Client: The target is a bacterial YbhB/YbcL family Raf kinase inhibitor-like protein, and the binder is an antibody Fv with a heavy chain (HC) and a light chain (LC). Residue numbers simply count along each chain.
Target sequence: MSLQLTSTSFEAGGEIPRRHTCEGEDLSPPLAWTGVPEGTESFALIVDDPDAPDPRAPRMTWVHWVLYDLPADVRELPEGVRTLPPGTREGKNDWRRTGYGGPCPPIGRHRYVHKLYALDAVLGDLGTPTKAELEAAMKGHVLARAELVGTYRKSAR
Starting binder, our first incumbent: VH: EVQLQQSGAELVKPGASVKLSCKASGYTFTRYNIHWVKQRPGQGLEWIGLIKTRRGVAYYNEKFKTRATLTVDKSSSTAYMQLSSLTSEDSAVYYCARHPLNPSRYAMDVWGTGTTVTVSS VL: QIVLTQSPALMAASPGEKVTITCSVSSSDSFGLFHWYQQKSETSPKPWIYGTSNLASGVPIRFSGSGSGTSYSLTISSLEAEDAATYYCQQVEGLQWTFGGGTKLEIK

Structure prediction before any mutation:
Amino acid sequence: MSLQLTSTSFEAGGEIPRRHTCEGEDLSPPLAWTGVPEGTESFALIVDDPDAPDPRAPRMTWVHWVLYDLPADVRELPEGVRTLPPGTREGKNDWRRTGYGGPCPPIGRHRYVHKLYALDAVLGDLGTPTKAELEAAMKGHVLARAELVGTYRKSAR
Amino acid sequence: EVQLQQSGAELVKPGASVKLSCKASGYTFTRYNIHWVKQRPGQGLEWIGLIKTRRGVAYYNEKFKTRATLTVDKSSSTAYMQLSSLTSEDSAVYYCARHPLNPSRYAMDVWGTGTTVTVSS
Amino acid sequence: QIVLTQSPALMAASPGEKVTITCSVSSSDSFGLFHWYQQKSETSPKPWIYGTSNLASGVPIRFSGSGSGTSYSLTISSLEAEDAATYYCQQVEGLQWTFGGGTKLEIK
């Protein structure tokens, strides 16, 4: 059985509800996962947008959420999570802060890729790492990975 | 002063089992995982598995999963590997090696001297 | 299943020569960790290079490591007689600890 990441708010490839975006309450989506491999000691979560600023001419990947050291017995994060599971550590998104930032695409419909990694170790305190710093620390530790892609386009007006 | 001392050479018959030991000294045993590595004469290194010494949980190369059993005795700082249903293909030197628990960015830094197992027909 | 291919399997070189040993991975993976070990005849392997490019304790600075993606190498800038050994690469990804087949380096 392979690692699977889902949300009760949208299906894979589906539209992310407005409440999870800058046009609503900017609440993190509910996420859940199954198929956790033997040997998992922690999880990492990275949410990013490869289509910034324009999916017809992308120039960068914009990081929306960075979590690591999620406990091995955790199988979900509730919508709008405020109190992270004990031991969970945060990294820096591309607004240069911790925490979730929702979809706010300036042009067109963007993909928001939710990446979950099952790790064979607890990474420990890395400070508030960027996506790149977290990925470097994960080298050698990834047992499995899963993706959940949602999309969003800002409302006209 | 950090050492992994392995048990002496074994001569065994096909179909038998062997239990090899690896005694650690000069460091805190539970801060390192123990790996086991096979090397047949004139051949390369083959990873058998590891045991996380803190909790005694073992993980195996699929090739060895049905025949190898890794255990530890924390009170004596000793790791063991039992290998069953031996064939001539199991004639090899068997190494134990330690690896840091966290962070796991380093290589296996200290190796035992190896135990030669000879399976005679 | 990850396969590591070392090249060459056997080589000989003269003192002072530059030597490069390569290790290829069957599939590209951004999360693998790469190490090199030195093993001399009838002795246990020793850590030599860890995390692609970091020298283990006591390793002479004439050794270096590099690589990314599917291609990694160990280089000796000026070969010395004591460098005769077999060198093994290793990839670590999760619970997959894979050694290359080895490169035996002999001195002419």
All structures and binding effects discussed here come from computation, not from measurement. Take a double mutant first: Y to F at position 59 of HC, with D to I at position 29 of LC. Does this pair leave the binding affinity of the binder intact?

Consultant: No, predicted affinity drops, and the incumbent stays. In the incumbent, HC Y59 rests against E38 and G39 of the target, while LC D29 forms a salt bridge with target R145. The model gives no reliable placement for either new residue. Isoleucine has no charge to offer R145, which probably hurts, but the two mutations come together, so neither can be blamed alone.

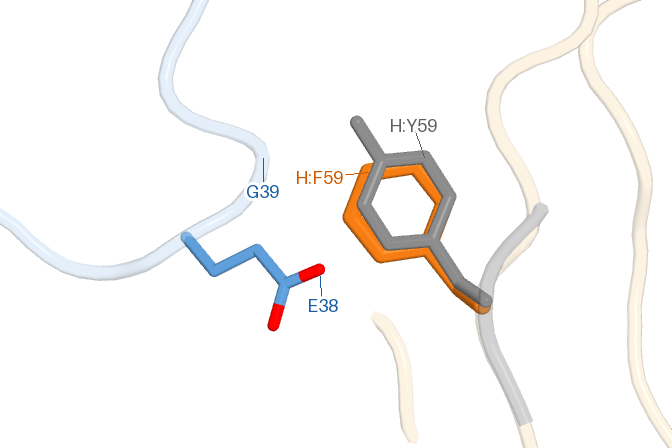
HC Y to F at position 59, with the old side chain in gray, the new one in orange and target residues E38 and G39 in blue. Throughout, dashed lines are the polar contacts of just the one model drawn; the text counts only contacts that most of the models share.

Client: Next, N to D at position 102 of HC, in the third heavy-chain loop. Which direction does binding move with this mutation?

Consultant: Downward, by prediction, so the incumbent is kept. N102 makes only slight contact with target V122, and the mutant's aspartate has no dependable modelled position. The swap adds a negative charge, but the contacts don't show why that should matter here.

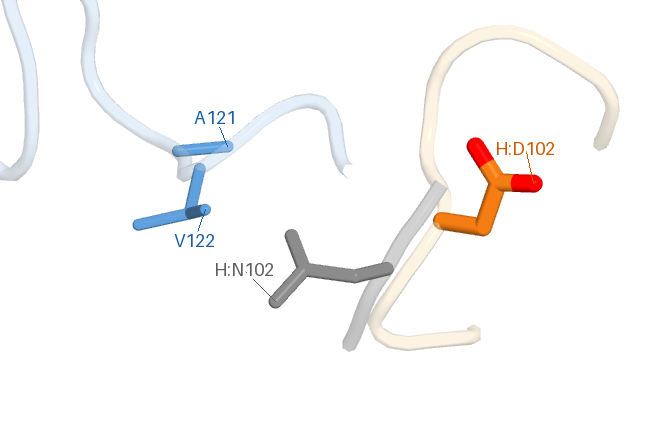
HC N to D at position 102, with target residues A121 and V122.

Client: Would A to T at position 58 of HC, in the second heavy-chain loop, make the binder better?

Consultant: Probably not; the mutant is predicted to be worse, and the incumbent carries on. A58 has no lasting contact with the target, and the model is unsure where the threonine goes. Threonine is larger and more polar than alanine, but nothing in the contacts explains the loss.

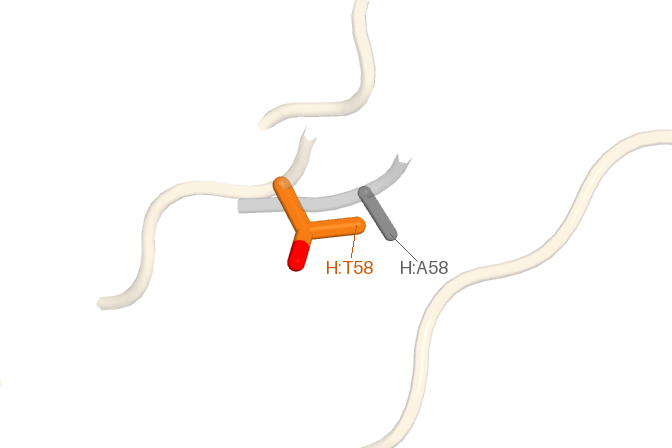
HC A to T at position 58, with no target residue close enough to be drawn.

Client: Now the first light-chain loop. Tell me what F to V at position 31 of LC does to affinity for the target.

Consultant: Lowers it, according to the model, so the incumbent is unchanged. F31 is the busiest contact residue in the binder. Its side chain lies against target Y117, E135, M138, V142 and R145, and its backbone hydrogen-bonds with the backbone of target G140. The valine has no trustworthy pose. It is smaller and not aromatic, so it probably fills this site less well.

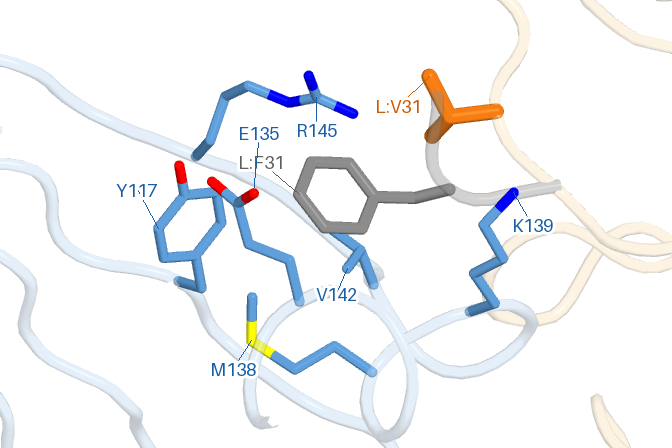
LC F to V at position 31, with target residues Y117, E135, M138, K139, V142 and R145.

Client: What if the same position gets a long, charged side chain? Does F to R at position 31 of LC weaken or strengthen binding to the target?

Consultant: Weakens, in the prediction; the phenylalanine stays in the incumbent. Arginine is long enough to reach the same neighbors, and target E135 could even attract it. Yet the model finds no convincing placement. The likely reason is that a charged chain is a poor substitute for an aromatic ring beside target Y117, M138 and V142.

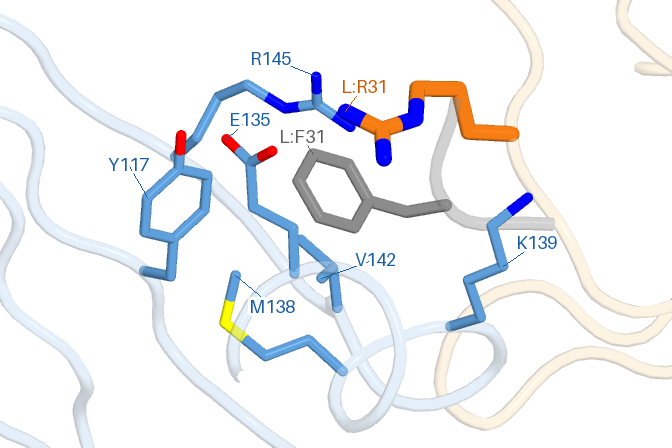
LC F to R at position 31, with target residues Y117, E135, M138, K139, V142 and R145.

Client: Another double mutant: S to N at position 104 of HC, and F to G at position 31 of LC. Is affinity intact with both?

Consultant: No, it is expected to fall, and the incumbent holds its place. HC S104 sits against target H141, and LC F31 has the broad contacts already described. Neither replacement is placed with confidence. Glycine has no side chain to cover the target, which probably costs something, but the pair cannot show how much each mutation contributes.

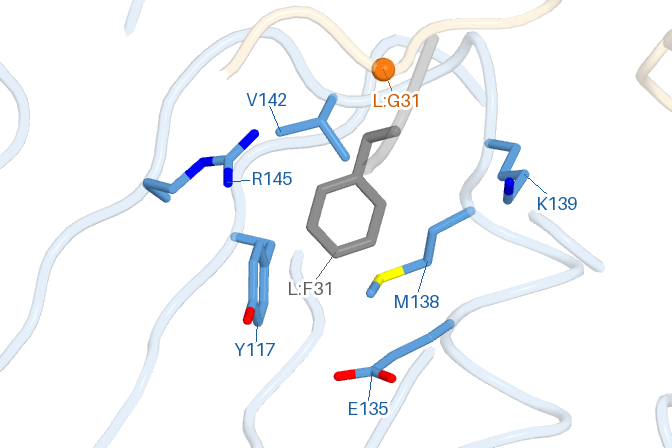
LC F to G at position 31, with target residues Y117, E135, M138, K139, V142 and R145.

Client: Which way does binding go with K to E at position 52 of HC and S to N at position 30 of LC, made together?

Consultant: Downward, as modelled, so neither mutation is carried forward. HC K52 forms a salt bridge with target E41, and its side chain hydrogen-bonds to the backbone of target D120. LC S30 only grazes target K139 and R145. The poses of both new residues are uncertain. Putting glutamate opposite E41 replaces attraction with repulsion, a plausible cause, though the asparagine's share is unknown.

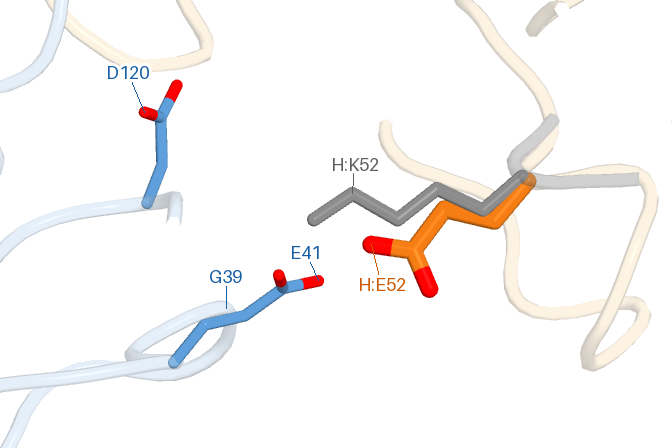
HC K to E at position 52, with target residues G39, E41 and D120.

Client: Take LC position 30 by itself, then. Would S to E there make the binder better?

Consultant: Probably, yes: predicted binding improves, and this mutant becomes the incumbent. The contacts give a mixed account. E30 sits near target E135, a like charge, while its backbone hydrogen-bonds to target K139. Elsewhere, the side chain of HC N102 gains a hydrogen bond to the backbone of target V122, and LC G94 loses its backbone bond with target G140. None of this clearly explains the gain.

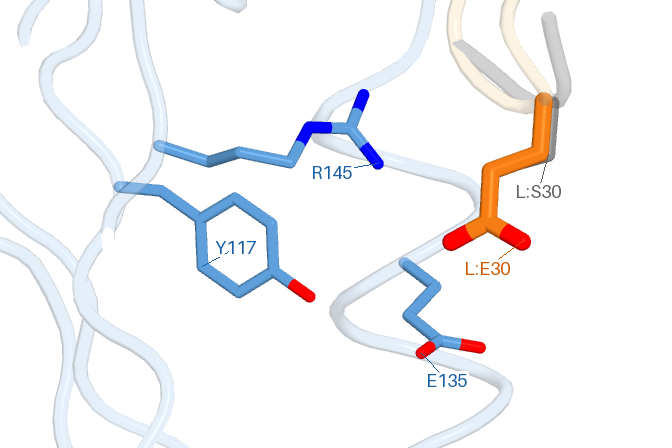
LC S to E at position 30, with target residues Y117, E135 and R145.

Client: With E30 in place, tell me what L to S at position 33 of LC does to affinity.

Consultant: Lowers it, and by a large margin in the prediction; the incumbent remains. L33 lies against target K139 and G140. The serine that replaces it is not confidently placed. Serine is smaller and polar, so it probably gives up much of the greasy contact that leucine provides.

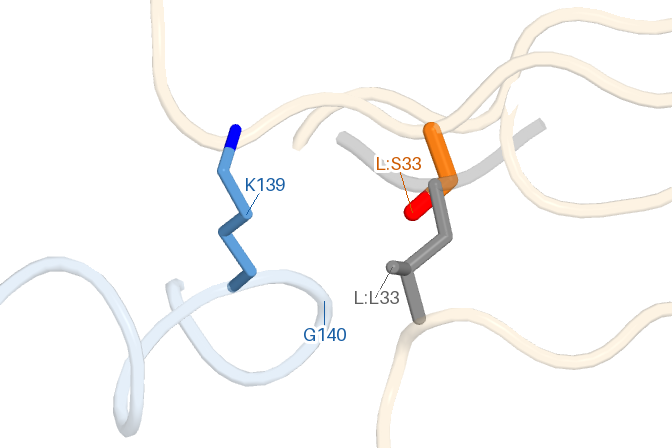
LC L to S at position 33, with target residues K139 and G140.

Client: Back to LC position 31, this time with a bulkier aliphatic residue. Does F to I weaken or strengthen binding?

Consultant: Weakens, and the predicted loss is large, so F31 stays in the incumbent. Isoleucine is greasy, as valine is, but the model again lacks a firm pose for it. Being hydrophobic does not seem to be enough here. The aromatic ring itself probably matters among target Y117, E135, M138, V142 and R145.

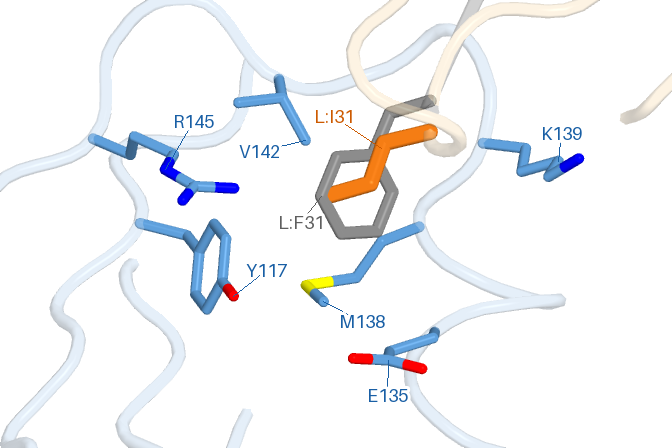
LC F to I at position 31, with target residues Y117, E135, M138, K139, V142 and R145.

Client: Does shortening the new acid, E to D at position 30 of LC, leave affinity intact?

Consultant: Yes, predicted affinity is about the same, and the incumbent keeps its glutamate. The aspartate's backbone still hydrogen-bonds to target K139, and the close approach to target E135 is no longer seen. The backbone bond between LC G94 and target G140 returns. Easing one like-charge contact brings no clear benefit, so that contact is probably not a major cost.

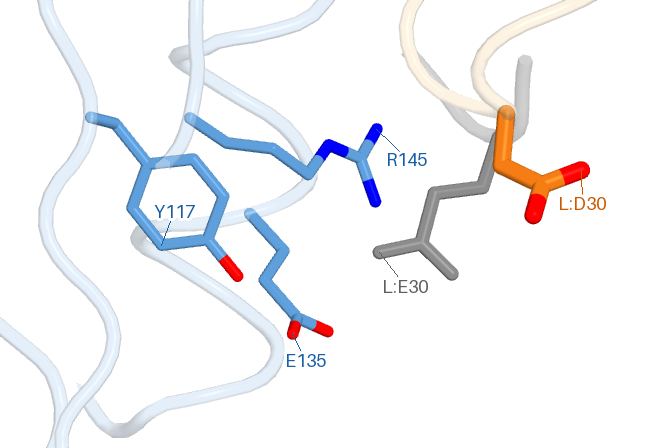
LC E to D at position 30, with target residues Y117, E135 and R145.

Client: Now two neighbors together: F to D at position 31 and G to S at position 32, both in LC. Which direction does binding move?

Consultant: Sharply downward, by prediction, and the incumbent is untouched. F31 brings its wide contacts, whereas G32 only brushes target K139. Neither new residue has a confident pose. Aspartate loses the ring and adds a negative charge near target E135, a likely problem, but the serine's part cannot be separated out.

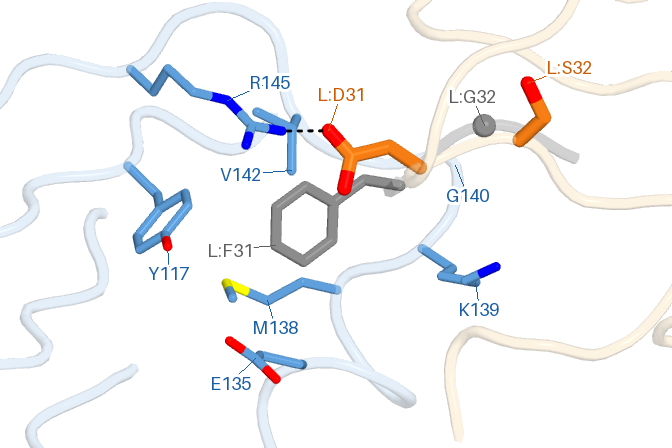
LC F to D at position 31 and G to S at position 32, with target residues Y117, E135, M138, K139, G140, V142 and R145.

Client: What about G to A at position 32 of LC, alone? Does that make a better binder?

Consultant: Probably, yes; the model favors this mutant, and it becomes the new incumbent. The contacts hardly change, since alanine touches target K139 as lightly as glycine does. The reason for the improvement is therefore not visible at the interface.

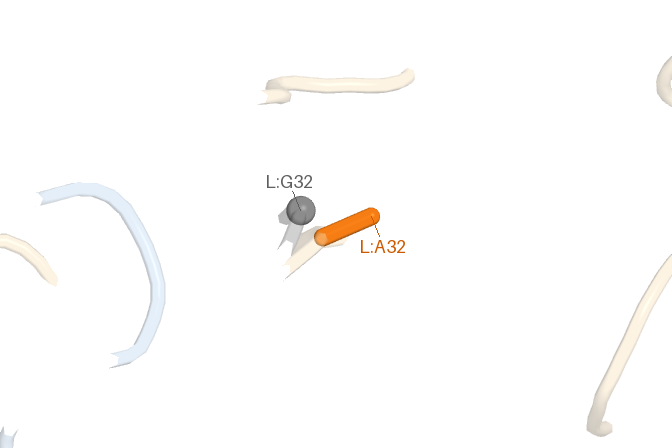
LC G to A at position 32, with no target residue close enough to be drawn.

Client: On that background, tell me what F to L at position 31 and L to M at position 33, both in LC, do to affinity.

Consultant: They lower it, in the prediction, and the incumbent stays. This time the contacts are modelled. L31 keeps target Y117, E135 and V142, plus the backbone bond with G140, but loses M138 and R145. M33 keeps K139 and loses G140. LC E93 gains a salt bridge with target R145, while the side chain of HC N102 loses a hydrogen bond to the backbone of target L123. The reduced coverage probably outweighs the new salt bridge, with the blame shared by the pair.

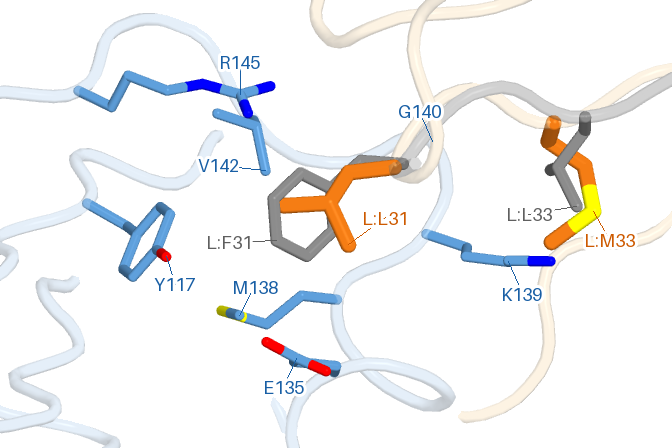
LC F to L at position 31 and L to M at position 33, with target residues Y117, E135, M138, K139, G140, V142 and R145.

Client: Does R to D at position 55 of HC weaken or strengthen binding to the target?

Consultant: Weakens, as computed, so R55 is retained. The arginine lightly touches target E41, and the aspartate puts a like charge beside it, which is the probable cause. Some contacts shift nearby: the side chain of HC K52 bonds to the backbone of target G39 instead of D120, HC V57 moves against target E38, and HC N102 loses its bond to the backbone of L123.

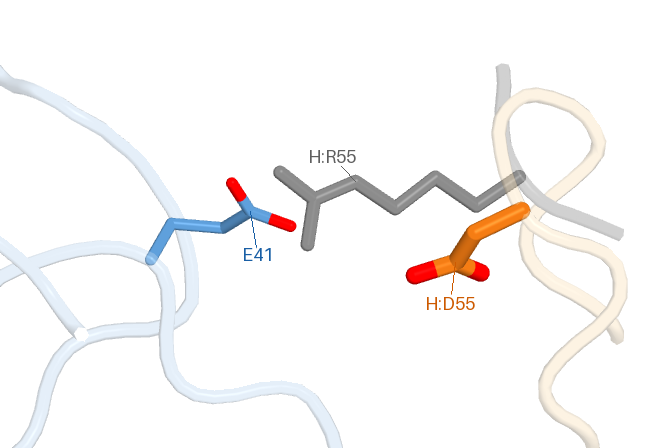
HC R to D at position 55, with target residue E41.

Client: Is affinity intact after S to D at position 104 of HC?

Consultant: Yes, it is predicted to be about the same, and the incumbent is kept. That is surprising from the contacts alone. S104 hydrogen-bonds to target H141 and sits against it, while D104 has no steady contact with the target. The bond from HC N102 to the backbone of L123 goes too. The contacts don't explain why these losses cost so little.

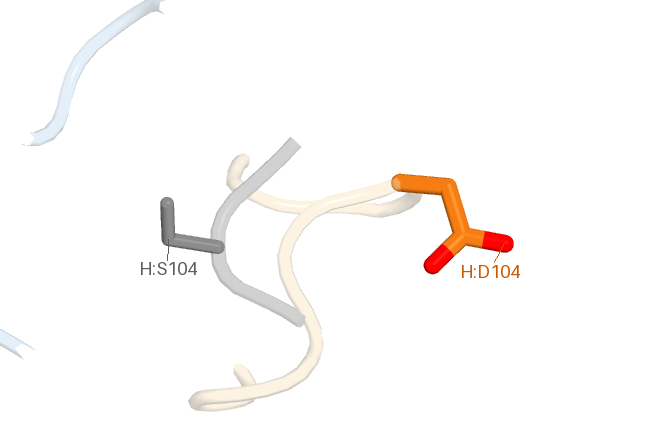
HC S to D at position 104, with no target residue close enough to be drawn.

Client: One more pair in LC: E to F at position 30 and E to L at position 93. Which direction does binding move?

Consultant: Upward, and strongly, in the prediction; this double mutant becomes the incumbent. F30 rests against target E135 and K139, and its backbone hydrogen-bonds to K139. L93 lightly touches target G140 and V142, where E93 had no steady contact. HC N102 loses its bond to L123, and HC S104 no longer sits against H141. Replacing two acids with hydrophobic side chains probably adds useful contact and removes a like charge near E135, but the pair shares the credit.

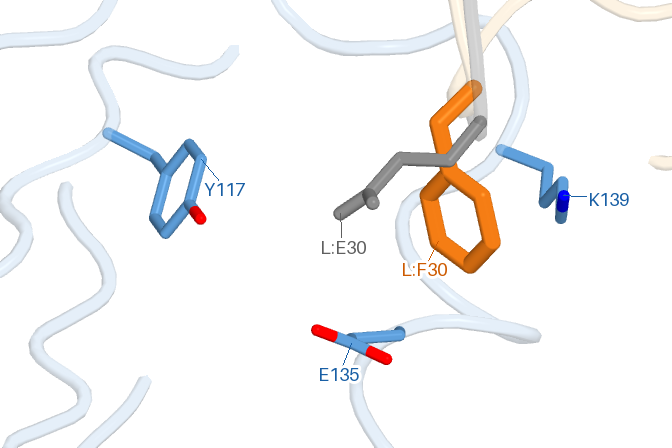
LC E to F at position 30, with target residues Y117, E135 and K139.

Client: So which design finishes best, and what does this target want from a binder?

Consultant: The last mutant is the overall best, predicted to be far better than the start. It differs from it by S to F at position 30, G to A at 32 and E to L at 93, all in LC.
Final binder: VH: EVQLQQSGAELVKPGASVKLSCKASGYTFTRYNIHWVKQRPGQGLEWIGLIKTRRGVAYYNEKFKTRATLTVDKSSSTAYMQLSSLTSEDSAVYYCARHPLNPSRYAMDVWGTGTTVTVSS VL: QIVLTQSPALMAASPGEKVTITCSVSSSDFFALFHWYQQKSETSPKPWIYGTSNLASGVPIRFSGSGSGTSYSLTISSLEAEDAATYYCQQVLGLQWTFGGGTKLEIK

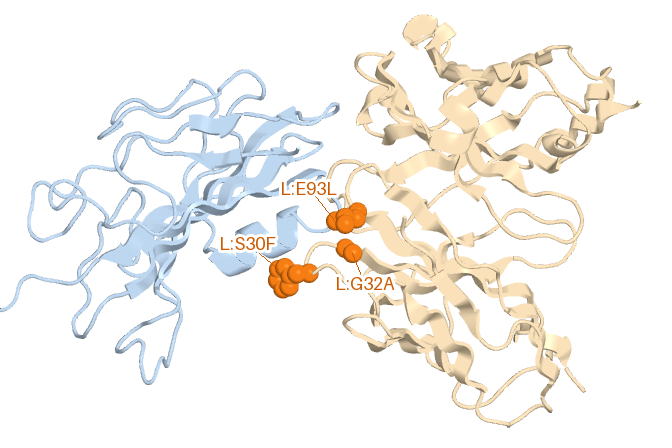
The whole final complex, with the target in pale blue, the binder in pale orange and the side chains that differ from the start as orange spheres.

The predictions favor a hydrophobic light-chain patch over target Y117, E135, M138, K139, G140 and V142. LC 31 wants phenylalanine: valine, isoleucine and arginine all lose on their own, and glycine, aspartate and leucine lose in pairs. LC 33 favors leucine; serine is much worse, and methionine is tested only alongside a change at 31. LC 30 accepts an acid, but phenylalanine looks better still, with its credit shared with L93. Alanine suits LC 32, for reasons the contacts don't reveal.

On the heavy chain, target E41 favors positive partners. In the final model both K52 and R55 form salt bridges with it. An acid at 55 weakens predicted binding, and an acid at 52 does so in a pair, so avoid negative charge there. Keeping HC Y59 against E38 and G39, and LC D29 paired with R145, looks prudent, though they are tested only together. HC A58 and N102 are also best left alone, while HC 104 tolerates aspartate.